Client: A tyrosine stands out on the largely helical site where this nanobody is modelled against MobC, a plasmid mobilization relaxosome protein. Here are the sequences.

Target: MPTERRVTLRLSKNITDKFDSLAKETGLNYSVLMRNALMKANPKLPSKEGLKNQLQIIRLMSKSSNNINQIAHHLNSLNLQGKLEYNEFIHYLRILDTIEAQQHLLLSTITQ

Starting nanobody: QVKLEESGGGLVQAGRSLRLSCAASEHTSSIVAMGWFRQAPGKERESVAVISARSSITSYADSVKGRFTISRDNAKKTLYLQMNSLKPEDTAVYYCAAIYTDPYAPDSWGQGTQVTVSS

Predicted complex (target, then binder):
């Protein structure tokens, strides 16, 4: 017996717009997002509030990653100006690395 | 701990260029940064260039800014140092290093490669 079956369905624009935005924000492809949403769905009681909350958390994490990148660029600028010693530079890199690892773990947990 | 092997050192005339490579073994420890250090005879080892493992943040010693470029190829697990406009003062043994996210883990070092810049 085949392990997969193709299903075709039509979705309203407001649903596809939400998934298009999520794909743009997260960088995940559409099929991954849809499969994850369907794997977690209760077909008897699909929850719009649960999906909305998950999408909002993913959006906030993407925005936080952009802010971390802005902090990293500022750190690099201070370093190029000679305002950071080597040990301070490594210390701040360790902090950034820890935050990025925590965000990556949270994102992968949410999108399973 | 990661194993590091440098290559690309040698004798070169001042004003010329040289590219160092550092191959990194597979490893399970989290590396926060990789870098190039150098030690001239009778001097302490000094940082030359450092690059963060997860981003494009770099740091250079003042003496090499504008002349040296650090980069990495994650697919090949290789760190590079492009050294342009070489000066006799750049003569040293160059070491590749890996710095771990865990501040209590000792840095990993390669064996070093000699760079000699003649007048």

Consultant: That is the target's Tyr86, which lies against the nanobody's framework and CDR2. Numbering is sequential along each chain, not by an antibody scheme. Every structure and effect here is a computed prediction, not a measurement. Each variant is compared with the parent sequence, the best design so far.

Client: What does Ile99Leu in CDR3 do?

Consultant: It is predicted to be deleterious. Ile99 rests on the target's Ile90, and with leucine the complex cannot be placed reliably. Both are equally large and hydrophobic, so the position of the branch may matter.

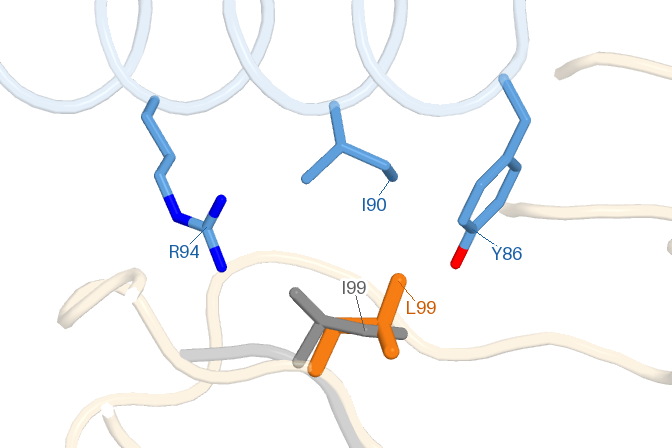
Ile99Leu near target Tyr86, Ile90 and Arg94, with the old side chain gray, the new one orange and target residues blue. In every panel, a dashed line is a polar contact in that particular model; some don't hold up in repeat predictions, and the text doesn't count them.

Client: And Pro103Ala, in the same loop?

Consultant: That comes out behind in the prediction. Pro103 lies against the target's Arg94, while the alanine variant has no dependable binding mode. Proline's ring may supply both contact surface and loop stiffness.

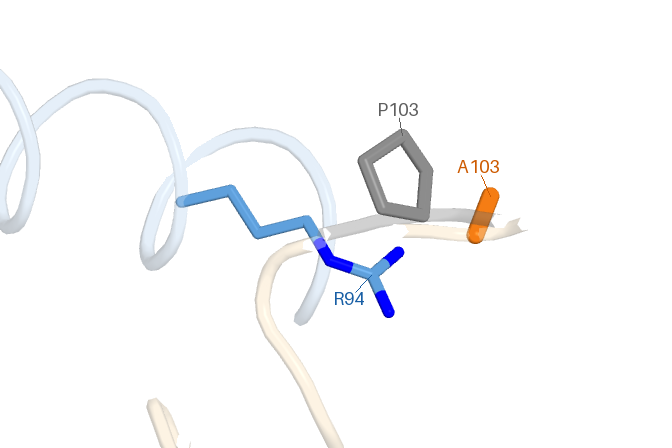
Pro103Ala, laid onto the parent's pose, beside target Arg94.

Client: What about Ser59Leu in CDR2?

Consultant: It is predicted to be beneficial and becomes the parent sequence. Serine hydrogen-bonds to the target's Asn79 and touches Phe89. Leucine gives up the bond but nestles against Asn79, Leu84, Tyr86 and Phe89, probably filling a largely nonpolar patch that serine is too short to cover.

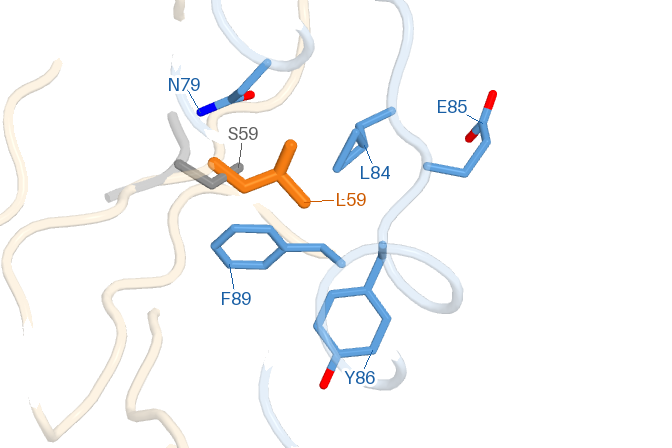
Ser59Leu among target Asn79, Leu84, Glu85, Tyr86 and Phe89.

Client: Next door, Thr58Val?

Consultant: The prediction is neutral, so threonine stays. Either residue hydrogen-bonds to the target's Asn79 through its backbone, which likely makes the hydroxyl dispensable.

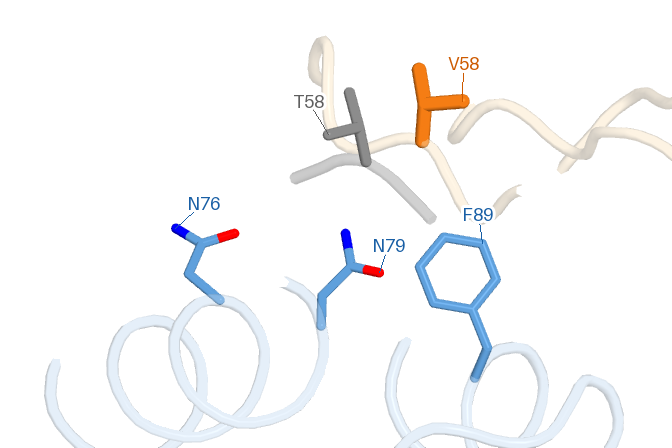
Thr58Val near target Asn76, Asn79 and Phe89.

Client: How do Val32Thr in CDR1 and Ser52Ile in CDR2 fare together?

Consultant: They come out far behind in the prediction. Val32 sits against the target's Leu93, Arg94 and Asp97, and Ser52 also meets Leu93. The variant yields no trustworthy pose. Added polarity at 32 or crowding at 52 could be responsible, but the pairing hides which.

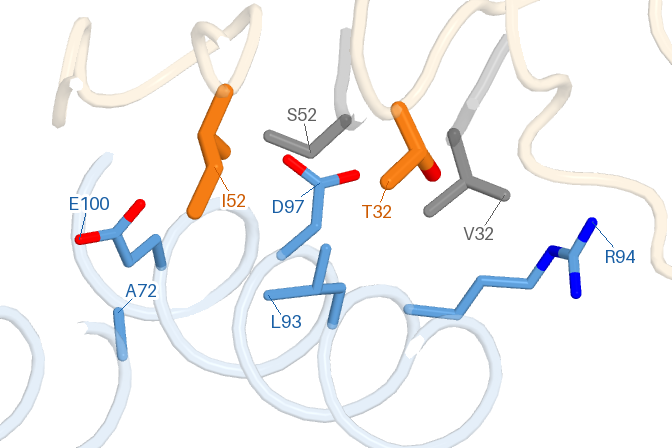
Val32Thr and Ser52Ile with target Ala72, Leu93, Arg94, Asp97 and Glu100.

Client: What happens with Ser55Arg in CDR2?

Consultant: It comes out ahead in the prediction and is carried forward. Serine has no lasting target contact, whereas arginine reaches a hydrogen bond with the target's Asn69 and a salt bridge with Glu100. Its length and charge seem to outweigh the packing that the binder's Arg54 and Thr101 lose against Asp97.

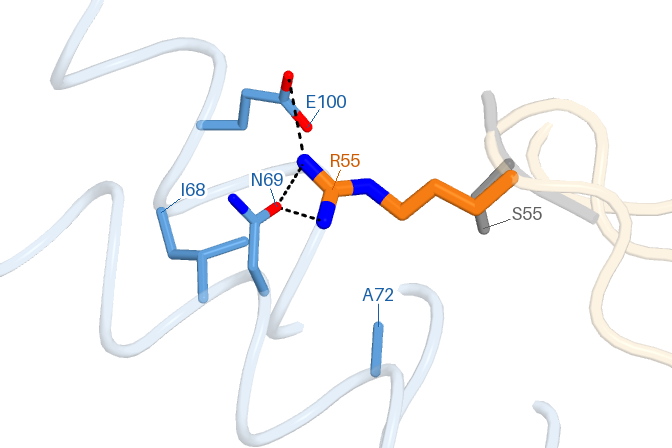
Ser55Arg with target Ile68, Asn69, Ala72 and Glu100.

Client: And Val32Pro?

Consultant: This is predicted to be strongly deleterious. Valine's fit against the target's Leu93, Arg94 and Asp97 gives way to an uncertain placement. Proline restricts the backbone and lacks an amide hydrogen, so it may distort CDR1.

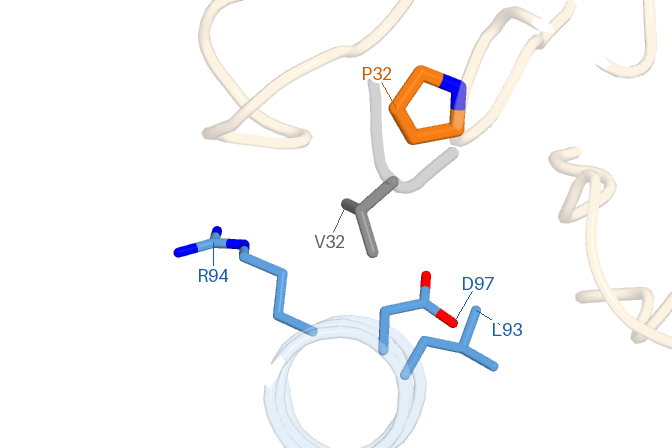
Val32Pro facing target Leu93, Arg94 and Asp97.

Client: Back in CDR2, Ile57Phe?

Consultant: A beneficial swap in the prediction, giving a new parent sequence. Isoleucine touches the target's Ala72, Leu75, Asn76 and Phe89, and phenylalanine keeps all but Leu75. The binder's Arg55 gains Ala72, while its Ser47 leaves Tyr86. A broad ring may suit this helical surface, though the contacts alone don't explain the gain.

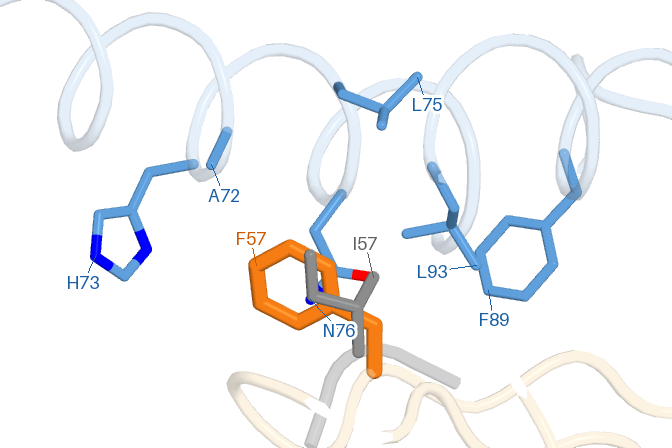
Ile57Phe with target Ala72, His73, Leu75, Asn76, Phe89 and Leu93.

Client: Does reversing a CDR3 charge with Asp102Lys matter?

Consultant: It is predicted to be neutral and is not kept. Both side chains only graze the target's Arg94, apparently too remote for their charge to count.

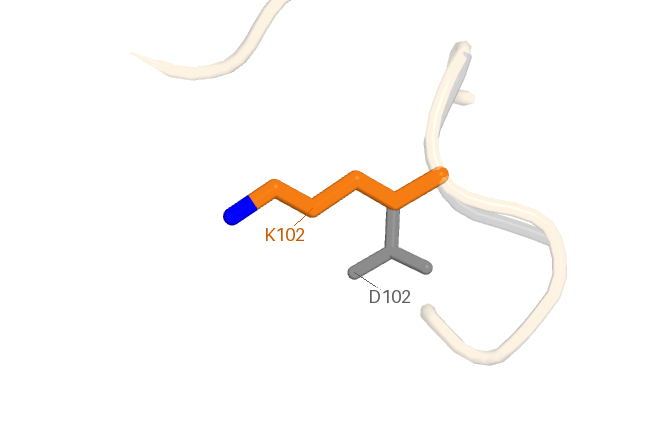
Asp102Lys, with no target residue close enough to be drawn.

Client: What about Val50Met with Arg54Thr, both in CDR2?

Consultant: The pair is predicted to be highly deleterious. In the parent sequence, Val50 leans on the target's Tyr86 and Arg54 forms a salt bridge with Glu100. The variant finds no convincing arrangement. Methionine might crowd the tyrosine, but neither swap can be blamed alone.

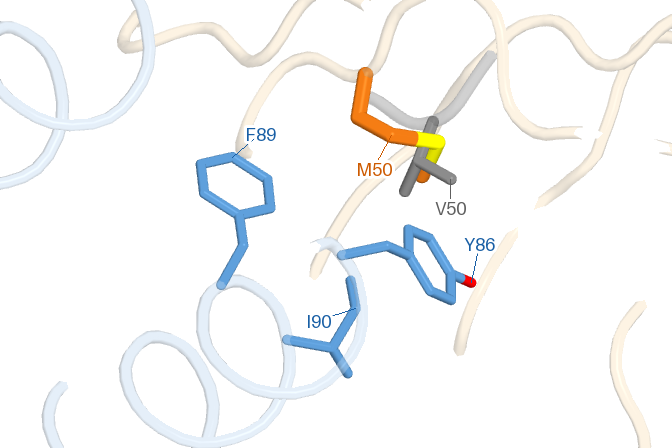
Val50Met near target Tyr86, Phe89 and Ile90.

Client: And Pro103Tyr?

Consultant: It falls far behind in the prediction. Proline's packing on the target's Arg94 becomes a mere brush with Ile90 and Arg94. Elsewhere, the binder's Phe57 gains Leu75 and Leu93, its Tyr104 backbone hydrogen-bonds to Tyr86, and its Val32 loses Asp97. As with alanine, the loop seems to miss proline's shape.

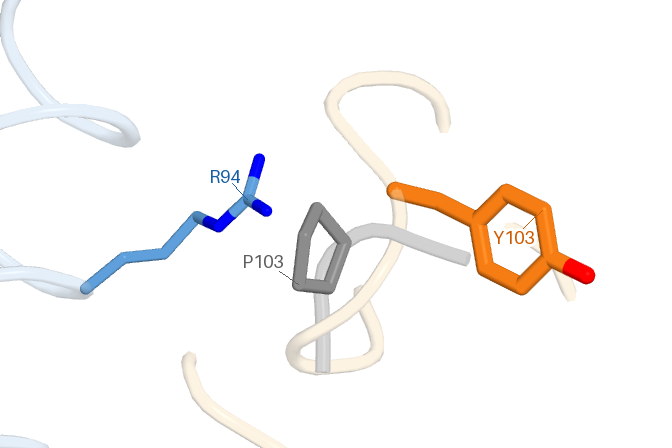
Pro103Tyr beside target Arg94.

Client: How does Val32Pro fare in the current parent sequence, with Phe57 present?

Consultant: Again it is predicted to be strongly deleterious. Valine still meets the target's Leu93, Arg94 and Asp97, and proline again leaves the pose unresolved, suggesting a problem local to CDR1.

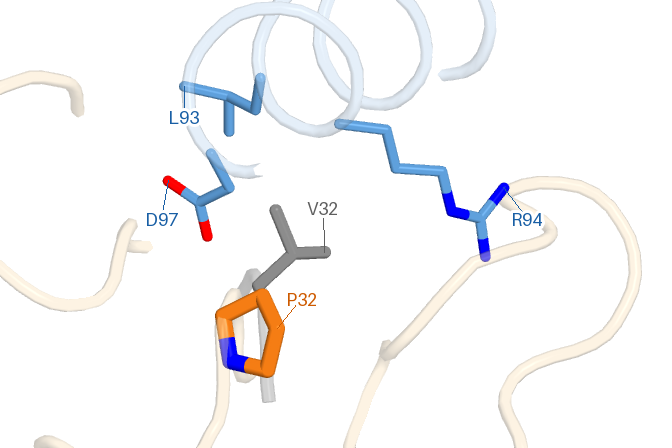
Val32Pro, laid onto the parent's pose, with target Leu93, Arg94 and Asp97.

Client: What does Arg54Lys do?

Consultant: It comes out level in the prediction, so arginine remains. Lysine preserves the salt bridge to the target's Glu100. The binder's Ser30 and Thr101 gain hydrogen bonds to Asp97, and Thr101 also packs against it, with no net benefit.

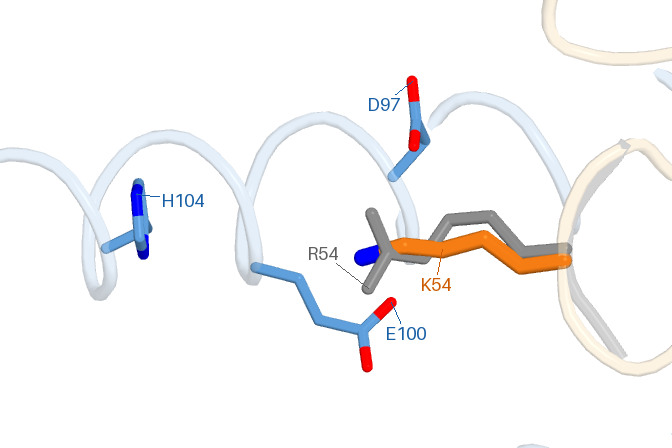
Arg54Lys near target Asp97, Glu100 and His104.

Client: And Phe57Ser?

Consultant: The predicted effect is deleterious. Serine hydrogen-bonds to the target's Asn76 and still touches Phe89, but loses the ring's packing on Ala72 and Asn76. Even with a new bond from the binder's Thr101 to Asp97, polar contacts seem a poor substitute for nonpolar bulk here.

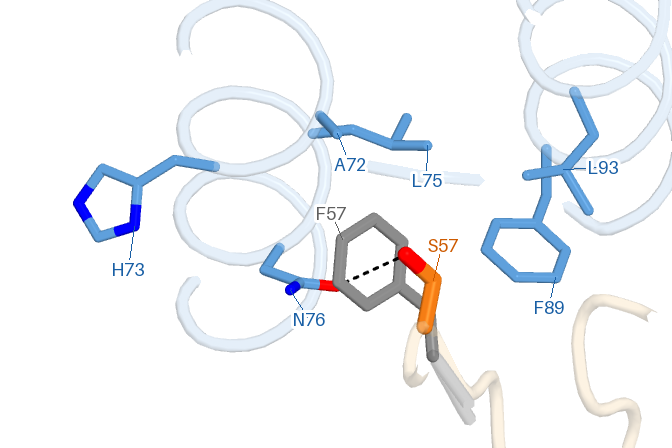
Phe57Ser with target Ala72, His73, Leu75, Asn76, Phe89 and Leu93.

Client: How about Ser56Asp together with Leu59Lys in CDR2?

Consultant: They come out ahead in the prediction, and both are kept. Neither residue at 56 holds a target contact. Leu59 by now touches the target's Tyr86 and Phe89. Lysine retains those, adds Asn79 and Glu85, and hydrogen-bonds to the backbone of Leu84. The binder's Ser47 regains Tyr86, while its Ile99 loses Ile90. Lysine's hydrocarbon stem and polar tip plausibly suit this patch, but its share cannot be separated from the aspartate's.

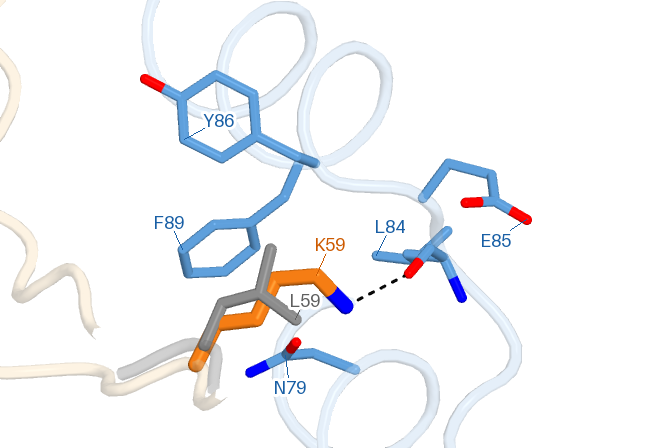
Leu59Lys among target Asn79, Leu84, Glu85, Tyr86 and Phe89.

Client: What does Arg54Glu do?

Consultant: It is predicted to be neutral, leaving the parent sequence unchanged. The salt bridge to the target's Glu100 disappears, and glutamate finds no stable partner. The binder's Val32 loses Asp97, but Ser30 and Thr101 hydrogen-bond to it and Thr101 packs against it. Those contacts may compensate, or the bridge may add little with Arg55 also available to Glu100.

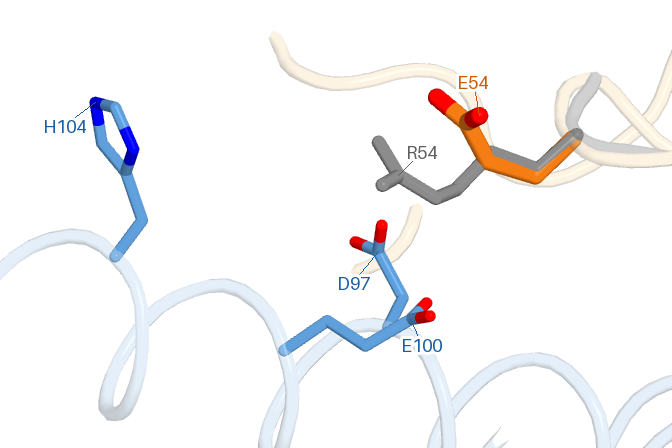
Arg54Glu near target Asp97, Glu100 and His104.

Client: Which design is best overall?

Consultant: The one carrying Ser55Arg, Ser56Asp, Ile57Phe and Ser59Lys, all in CDR2. It comes out far ahead of the start in the prediction, with moderate confidence in its modelled interface.

Final nanobody: QVKLEESGGGLVQAGRSLRLSCAASEHTSSIVAMGWFRQAPGKERESVAVISARRDFTKYADSVKGRFTISRDNAKKTLYLQMNSLKPEDTAVYYCAAIYTDPYAPDSWGQGTQVTVSS

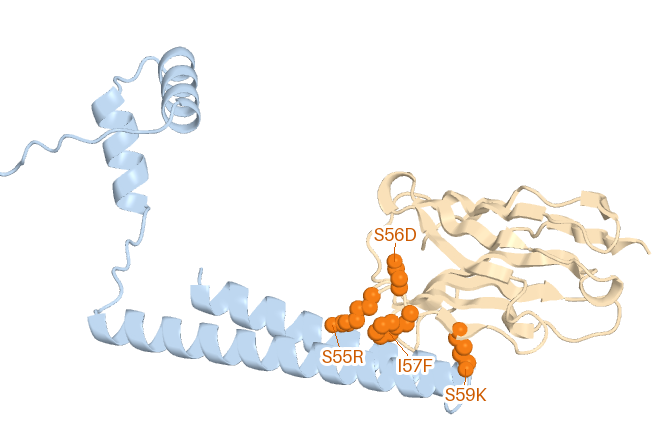
The final complex, with the target pale blue, the binder pale orange and side chains that differ from the start as orange spheres.

Client: So what does this target want from a binder?

Consultant: The predictions favor a long cationic side chain at binder position 55, reaching the target's Asn69 and Glu100, and an aromatic ring at 57, over Ala72, Asn76 and Phe89. At 59 they favor a long side chain covering Tyr86 and Phe89: leucine over serine, and lysine, accompanied by Asp56, over leucine. The binder's Phe37, Ser47 and Val50 also meet Tyr86, while the backbones of Tyr100 and Thr101 hold the target's Arg94.

They also favor keeping the binder's Val32, Ile99 and Pro103, with more latitude at 54, 58 and 102. Avoid proline at 32, serine at 57, leucine at 99, alanine or tyrosine at 103, and the pairs Val32Thr with Ser52Ile and Val50Met with Arg54Thr.